The binder covered a broad surface of an RNA methyltransferase: an exposed β-strand, the helix beside it, and neighbouring loops, out to a second helix bearing lysine and arginine. Small hydrophobic patches lay among many charged side chains. The starting design, a 65-residue minibinder, met this surface with three strands, their loops and one helix. All structures and binding effects described here came from computation rather than measurement.

Target sequence: MNLIITCPRHLEPDTEDELKDILEEFGDTDLKVTITSMSGILTAETKLDPVEVVRKMKEMLLDEPWSIRYCKRVIPIQKVIESNIDEIEKTVDELSNQISEEETYRISIEKRNSDLSSKEIITKIADKIKNKVSLEFPDKILLIEILGSKTGVSILKKSDILSTEKTKRSMSE

Starting binder sequence: GATYKFKVSPIFIPGRSKERFYFVELTYTNSDGEQTIRSVLAAENADKAIEKWVKESKEELKELE

Predicted structure:
Amino acid sequence: MNLIITCPRHLEPDTEDELKDILEEFGDTDLKVTITSMSGILTAETKLDPVEVVRKMKEMLLDEPWSIRYCKRVIPIQKVIESNIDEIEKTVDELSNQISEEETYRISIEKRNSDLSSKEIITKIADKIKNKVSLEFPDKILLIEILGSKTGVSILKKSDILSTEKTKRSMSE
Amino acid sequence: GATYKFKVSPIFIPGRSKERFYFVELTYTNSDGEQTIRSVLAAENADKAIEKWVKESKEELKELE
Repeated sequence: MNLIITCPRHLEPDTEDELKDILEEFGDTDLKVTITSMSGILTAETKLDPVEVVRKMKEMLLDEPWSIRYCKRVIPIQKVIESNIDEIEKTVDELSNQISEEETYRISIEKRNSDLSSKEIITKIADKIKNKVSLEFPDKILLIEILGSKTGVSILKKSDILSTEKTKRSMSE
Repeated sequence: GATYKFKVSPIFIPGRSKERFYFVELTYTNSDGEQTIRSVLAAENADKAIEKWVKESKEELKELE
């Protein structure tokens, strides 16, 4: 998977159809979508650049606010690993060069169906990545999405994540 | 509507002992069930950490609803 998509509960089938239609318009006719066992959570694998997909979806919304009806968040995923602390630490270390020495960052952990210690994960990450931590205006978000036995890890700009409600609110005066 | 709770607690980072860090959680319940977002922030004291996390938690809730 290289995309995580959220939607309202019970709308997962409609969200899958919407996502396939959008990605087909962008040129991916072979989008692999999985409706997870976690309510309102889908994963997808696209041949396209996931960050570019989010950018194009944001353009669709800015042009026509009703063009996206079901997707709430669309999150690019750079690495998928087994959900354990050693794999998370190793992966974060491998990706850490995406945060320049002068950049600030924020850690964001979302966890479902897992007993992993978020405090331990944060301790290990913040001990390795000595950049200034900024909650409100980070240059980069180090995103950890723990979905049962699998974990997605990304280093993203805030603008690389689609929030359809936030994008729609930005269009009102 | 959504219900939510937030927590703030000090966290020690061995290699960054000159800074004061706080582990922060936002737990919210909506039509999708209960979810928790976790992060860390630097603040002068616990009261400032709480203030910052409450402000950010309200913005995060808008994005998650």

Each mutant was made from the incumbent, meaning the best design up to that point. Mutations always refer to the binder.

## Mutant 1: Arg16Lys

In our computational screen, Arg16Lys was predicted to weaken binding greatly. From a binder loop, Arg16 had hydrogen-bonded to the backbone of target Ile129 and Asn131 while resting against Lys130. The mutant could not be placed reliably on the target. Lysine keeps the charge, so the important feature was probably arginine's guanidinium group, which can bridge several backbone carbonyls.

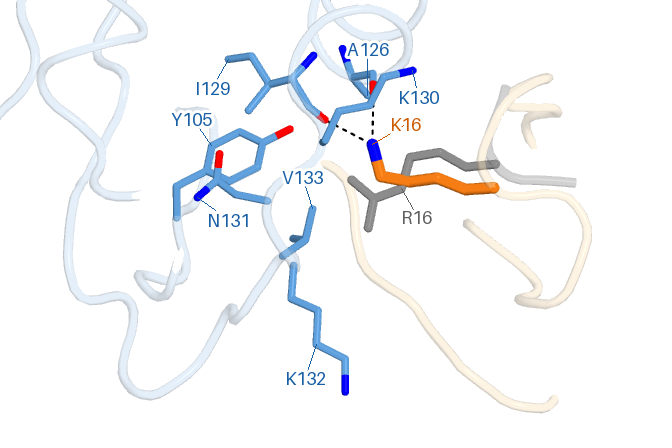
Arg16Lys near target Ile129, Lys130 and Asn131, with the old side chain gray, the new one orange and target residues blue. These views use one predicted model apiece and draw its polar contacts as dashes; the text counts only contacts that most of the models share.

## Mutant 2: Ile37His

Against the incumbent, Ile37His was predicted to make a far poorer binder. Ile37, on the binder's third strand, had lain against target Glu110, and with histidine no dependable binding arrangement emerged. A β-branched hydrophobic residue may have supported both the strand and this contact better than a polar ring.

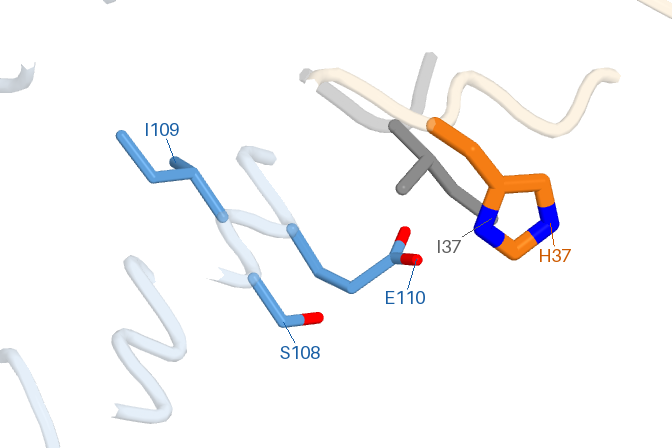
Ile37His beside target Ser108, Ile109 and Glu110.

## Mutant 3: Glu65Trp

The Glu65Trp mutant was modelled as binding much less tightly than the incumbent. The binder's C-terminal residue had made a backbone hydrogen bond to target Lys72. Tryptophan could in principle keep that bond, yet the binder's position became uncertain. Added bulk or lost negative charge near the lysine may have been responsible.

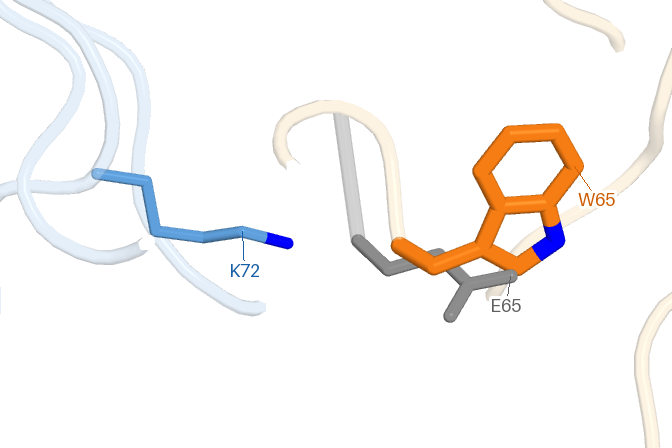
Glu65Trp overlaid on the earlier design's pose, with target Lys72.

## Mutant 4: Phe23Leu

The screen predicted that Phe23Leu would weaken binding sharply. Phe23 had projected from the binder's second strand onto Ser118, Lys119 and Ile122 of the target helix. Leucine yielded no convincing complex, suggesting that this patch needed the size or flat face of the ring as well as hydrophobicity.

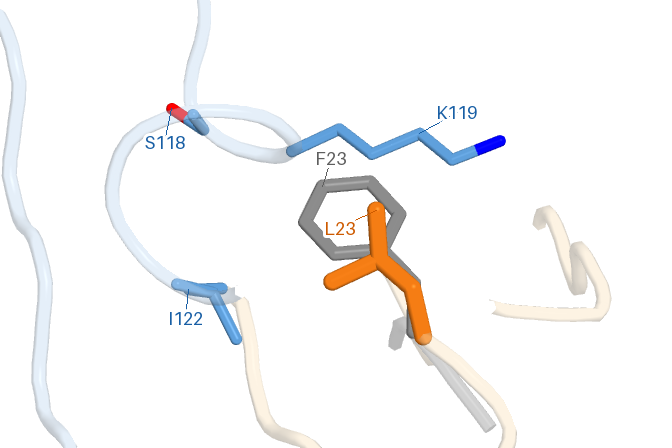
Phe23Leu facing target Ser118, Lys119 and Ile122.

## Mutant 5: Lys62Tyr

Lys62Tyr left a far poorer predicted binder than the incumbent. In the binder's helix, Lys62 had leaned on target Arg169 and hydrogen-bonded to it through the backbone. Tyrosine kept the packing but lost the bond, perhaps because accommodating the ring moved the two partners out of alignment.

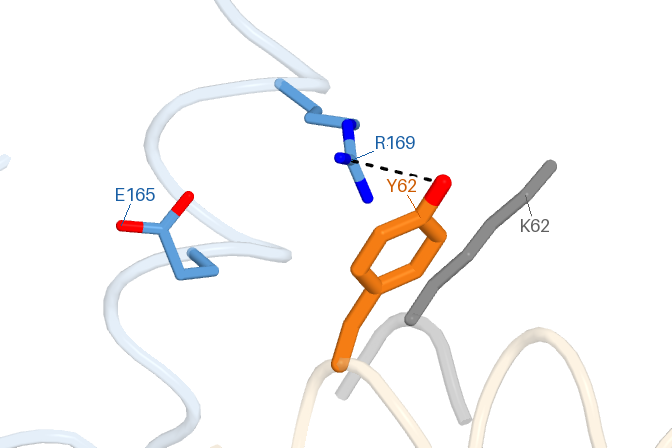
Lys62Tyr with target Glu165 and Arg169.

## Mutant 6: Pro14Val

The computed complex with Pro14Val was much weaker than the incumbent's. Pro14, in a binder loop, had only grazed target Thr123 and Asp127, yet the mutant had no well-defined placement. Such light contact did not explain the loss. Proline's rigid backbone may have positioned neighbouring Ile13, Gly15 and Arg16 of the binder, which all engaged the target.

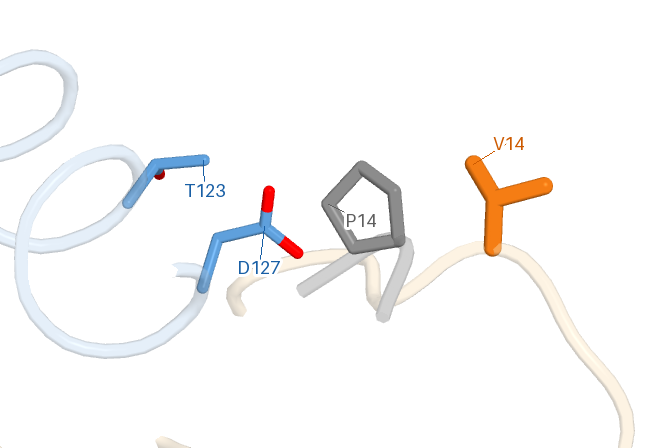
Pro14Val superimposed on the earlier design's pose, near target Thr123 and Asp127.

## Mutant 7: Ile11His

In the screen, Ile11His was predicted to reduce affinity severely. Binder loop residue Ile11 had rested on target Lys119, and histidine left the binding mode unresolved. Lysine's long hydrocarbon stem offers a nonpolar surface, which plausibly suited isoleucine better than imidazole. The starting design remained the incumbent.

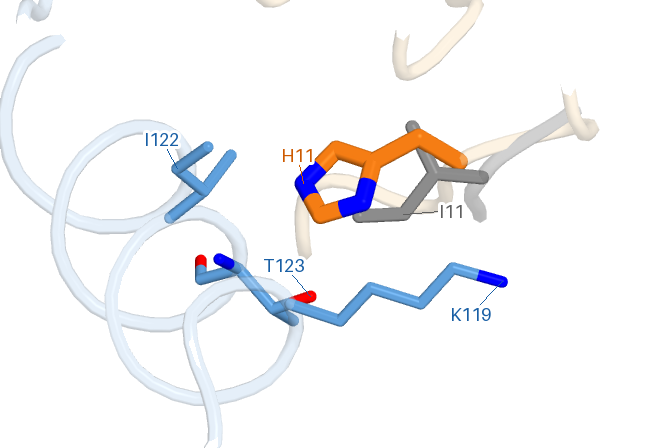
Ile11His laid onto the earlier design's pose, with target Lys119, Ile122 and Thr123.

## Mutant 8: Ser9Glu

Against the incumbent, Ser9Glu was predicted to make a better binder, and it was carried forward. On the binder's first strand, serine had hydrogen-bonded to target Lys119. Glutamate both lay against that lysine and formed a salt bridge with it, the likely source of the gain. Elsewhere, binder Lys55 gained packing against target Glu136, while binder Leu64 lost its contact with target Arg73.

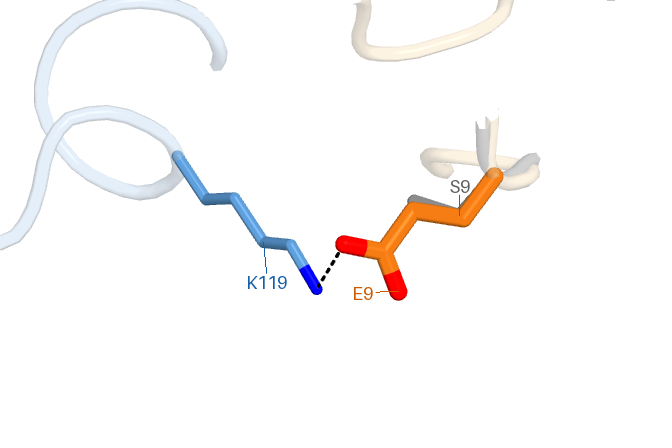
Ser9Glu next to target Lys119.

## Mutant 9: Glu63His

The Glu63His mutant was computed to bind less tightly than the incumbent. Glu63, in the binder's helix, had packed against target Lys166 and formed a salt bridge with it. Histidine touched both Lys166 and Arg169 of the target but gave up the charge pairing, which apparently mattered more. Packing between binder Lys55 and target Glu136 also disappeared.

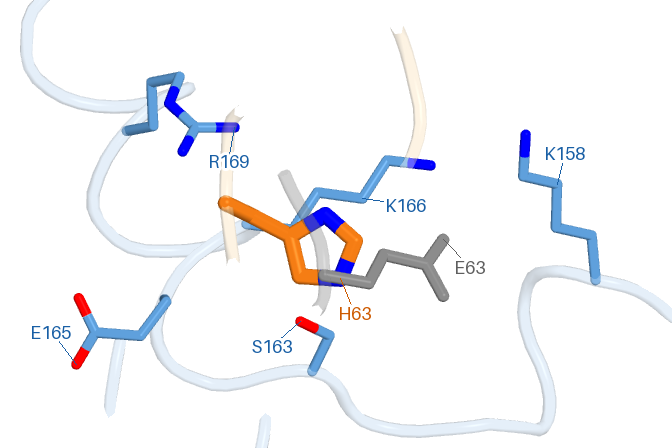
Glu63His among target Glu165, Lys166 and Arg169.

## Mutant 10: Glu56Leu

Our screen predicted weaker binding for Glu56Leu. From the binder's helix, Glu56 had contacted target Leu135 and Arg106, forming a salt bridge with the latter. Leucine instead sat against target Leu135 and Glu136, and binder Lys55 lost its own salt bridge to Glu136. A new hydrogen bond from binder Gln35 to target Arg112 seemingly could not offset the lost charge pairs.

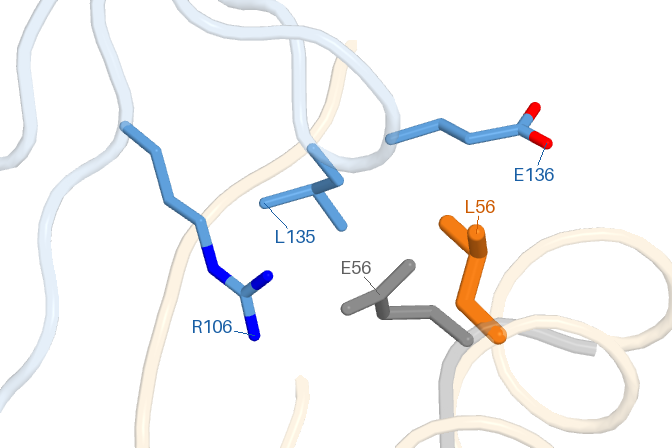
Glu56Leu with target Arg106, Leu135 and Glu136.

## Mutant 11: Gln35Asp

Gln35Asp was predicted to leave the binder about as good as the incumbent, and it was not kept. Gln35, on the third strand, had only brushed target Arg112. Aspartate formed a salt bridge there, and binder Arg38 gained contact with target Ile109. The cost of stripping water from the charges may have cancelled the benefit.

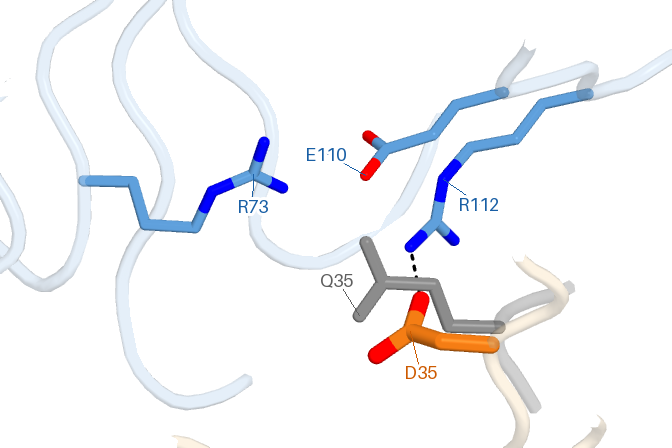
Gln35Asp near target Arg73, Glu110 and Arg112.

## Mutant 12: Ile13Met and Glu65Ala

With Ile13Met and Glu65Ala together, the modelled complex was far weaker than the incumbent's. Binder Ile13 had covered Thr123, Ala126 and Asp127 on the target helix, whereas binder Glu65 by now only skimmed target Lys72, Glu165 and Arg169. No trustworthy complex was obtained. A flexible methionine may have loosened the loop's fit, but neither mutation was tested alone.

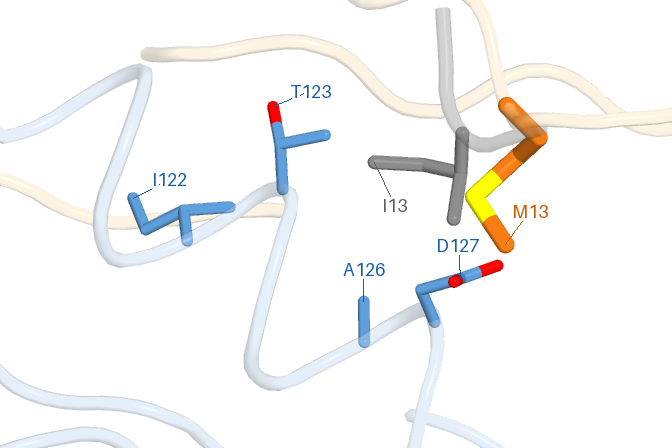
Ile13Met overlaid on the earlier design's pose, with target Thr123, Ala126 and Asp127.

## Mutant 13: Leu61Phe

In the screen, Leu61Phe was predicted to strengthen binding, and it joined Ser9Glu in the incumbent. Leu61, in the binder's helix, had made no consistent target contact, and phenylalanine only just reached target Arg169.

The benefit was probably indirect, with the larger ring adjusting how the binder sat. New hydrogen bonds involving the backbone linked binder Asp32, Glu34 and Glu59 to target Arg9, Arg112 and Arg169, respectively. Meanwhile, binder Arg38 lost its packing against target Lys111 and its hydrogen bond to Ser118, and binder Leu41 left target Leu135.

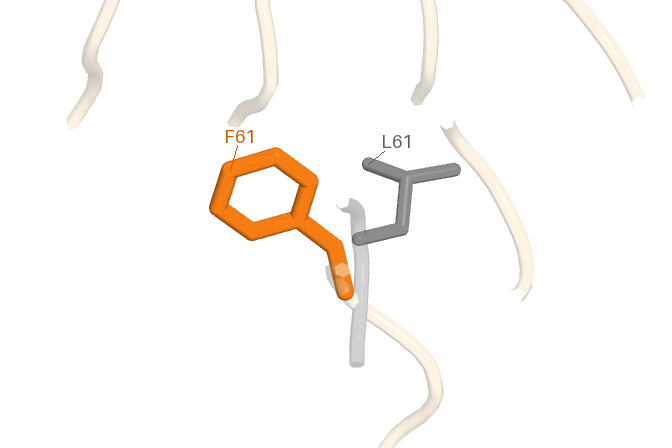
Leu61Phe, with no target residue close enough to be drawn.

## Mutant 14: Phe6Tyr and Val54Ile

Against the incumbent, Phe6Tyr with Val54Ile was predicted to give a poorer binder. Neither position, on the first strand and helix respectively, held a steady target contact before or after. Binder Arg38 regained its contacts with target Lys111 and Ser118, but the backbone bonds from binder Asp32 and Glu34 vanished, as did packing between binder Glu56 and target Leu135. Extra bulk within the binder may have altered its fit, though the two effects could not be separated.

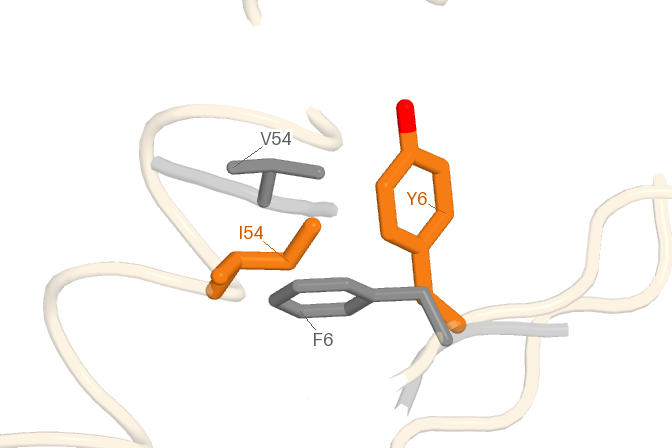
Phe6Tyr and Val54Ile, with no target residue near enough to show.

## Mutant 15: Tyr28Arg

The Tyr28Arg mutant was predicted to bind much less tightly than the incumbent. Tyr28, on the second strand, had no lasting contact with the target, whereas arginine brought a positive charge close to target Arg112. Binder Lys7 also approached target Lys119, and the backbone bonds from binder Asp32 and Glu34 were lost. Repulsion, perhaps with disturbed internal packing, apparently outweighed new polar contacts to target Arg9.

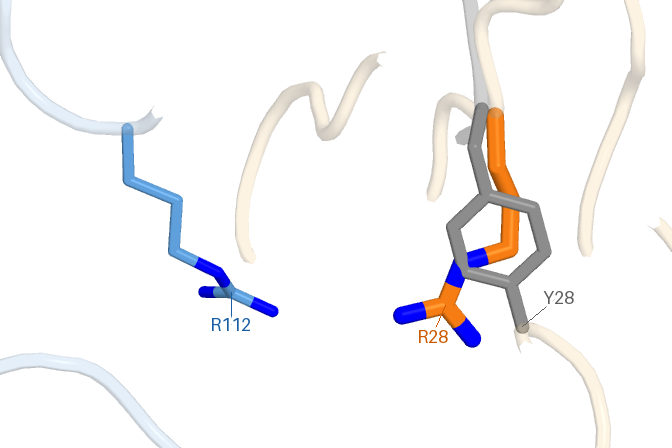
Tyr28Arg near target Arg112, with the old binder laid onto the new pose.

## Mutant 16: Glu9Lys and Arg38Leu

Our screen predicted that Glu9Lys with Arg38Leu would strengthen binding, and both were carried forward. Binder position 9 lost its salt bridge to target Lys119 and made no steady replacement contact. On the third strand, Arg38 had paired backbone to backbone with target Ile109 and touched Ser118, but had held its charge near target Lys111. Leucine instead lay against target Glu110.

The binder shifted as well. Its Ser39 took over the pairing with target Ile109, its Arg16 added a bond to the backbone of target Lys130, and its Asn30 and Ser31 engaged target Arg9 as the Asp32 and Glu34 backbone bonds broke. Relief of charge repulsion is a plausible explanation, but neither mutation could be credited separately.

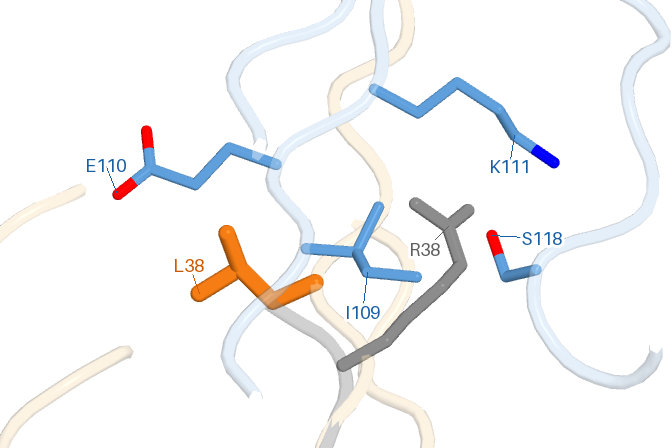
Arg38Leu with target Ile109, Glu110, Lys111 and Ser118.

## Mutant 17: Ser39Asn

Relative to the incumbent, Ser39Asn was predicted to leave binding essentially unchanged, and it was not adopted. Asparagine preserved the third strand's backbone bond to target Ile109 and added packing and a hydrogen bond with target Ser118. This position probably contributed mainly through its backbone, which either residue could supply.

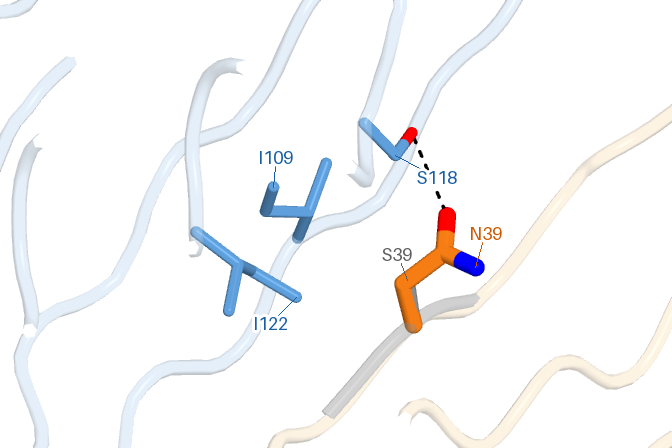
Ser39Asn beside target Ile109, Ser118 and Ile122.

## Mutant 18: Pro14His

The modelled complex with Pro14His was far weaker than the incumbent's. The loop proline had still made only glancing contact with target Thr123 and Asp127, and histidine, like valine earlier, left the binder without a credible placement. The same result from two dissimilar side chains supported the inference that proline held the loop's shape.

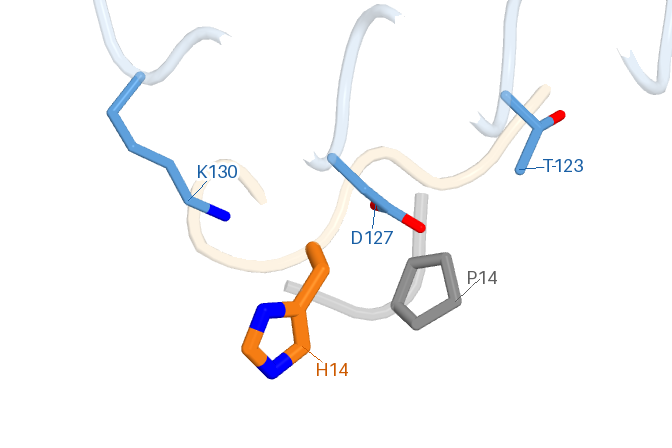
Pro14His near target Thr123, Asp127 and Lys130.

## Mutant 19: Asn30Glu and Leu64Phe

In the screen, Asn30Glu with Leu64Phe was predicted to weaken binding greatly. Asn30, on the binder's second strand, had rested against target Arg9. Leu64, at the end of its helix, had fitted against target Thr6 and Cys7 and shared a backbone hydrogen bond with Arg9. The mutant could not be positioned with confidence. Phenylalanine may have been too bulky, or glutamate unfavorable near binder Asp32, but the pair left the cause open.

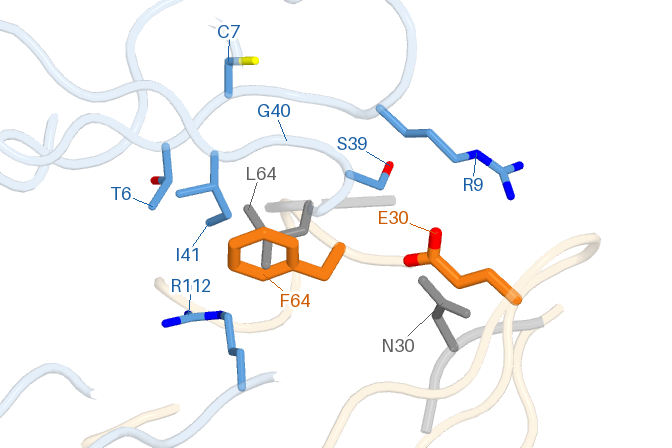
Asn30Glu and Leu64Phe with target Thr6, Cys7, Arg9 and Arg112.

## The best design and its lessons

The best design was mutant 16, which differed from the start by Ser9Lys, Arg38Leu and Leu61Phe. It was predicted to bind far better than the starting design, and its interface was modelled with confidence.

Final binder sequence: GATYKFKVKPIFIPGRSKERFYFVELTYTNSDGEQTILSVLAAENADKAIEKWVKESKEEFKELE

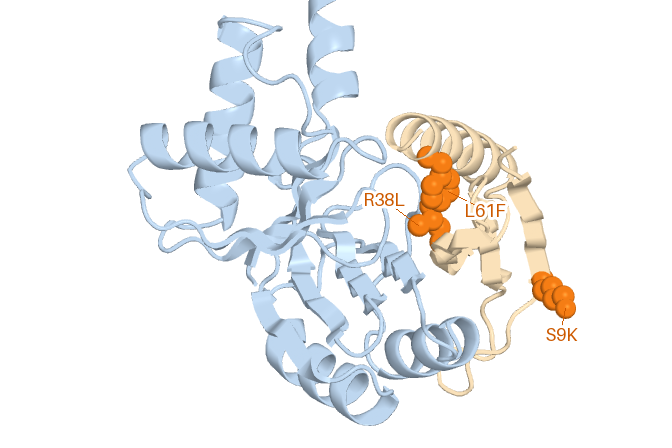
The whole final complex, with the target pale blue, the binder pale orange and side chains that differ from the start as orange spheres.

The predictions favored a binder whose third strand paired with the target's exposed strand, joining the backbones of binder Ile37 and Ser39 to target Lys111 and Ile109. Against the adjacent target helix, they favored branched hydrophobic residues at binder positions 11 and 13 and an aromatic ring at 23. The binder loop did best with proline at 14 and with arginine at 16 reaching the backbone of target Ile129 to Asn131.

In the binder's helix, phenylalanine was preferred at 61, while Trp53 covered target Leu135 and Leu64 fitted against target Thr6 and Cys7. Glutamates at 56 and 63 were favored before the binder shifted; afterwards, binder Glu60 supplied salt bridges to target Arg73 and Lys166. Leucine at 38 was supported only together with lysine at 9.

The predictions argued against positive charge near target Lys111 and Arg112, histidine in place of the contacting isoleucines, and aromatic residues at binder positions 62 and 65. Extra polar contacts at 35 and 39 brought no clear gain. Above all, they favored preserving the loop's shape and the hydrophobic cover on the target helix.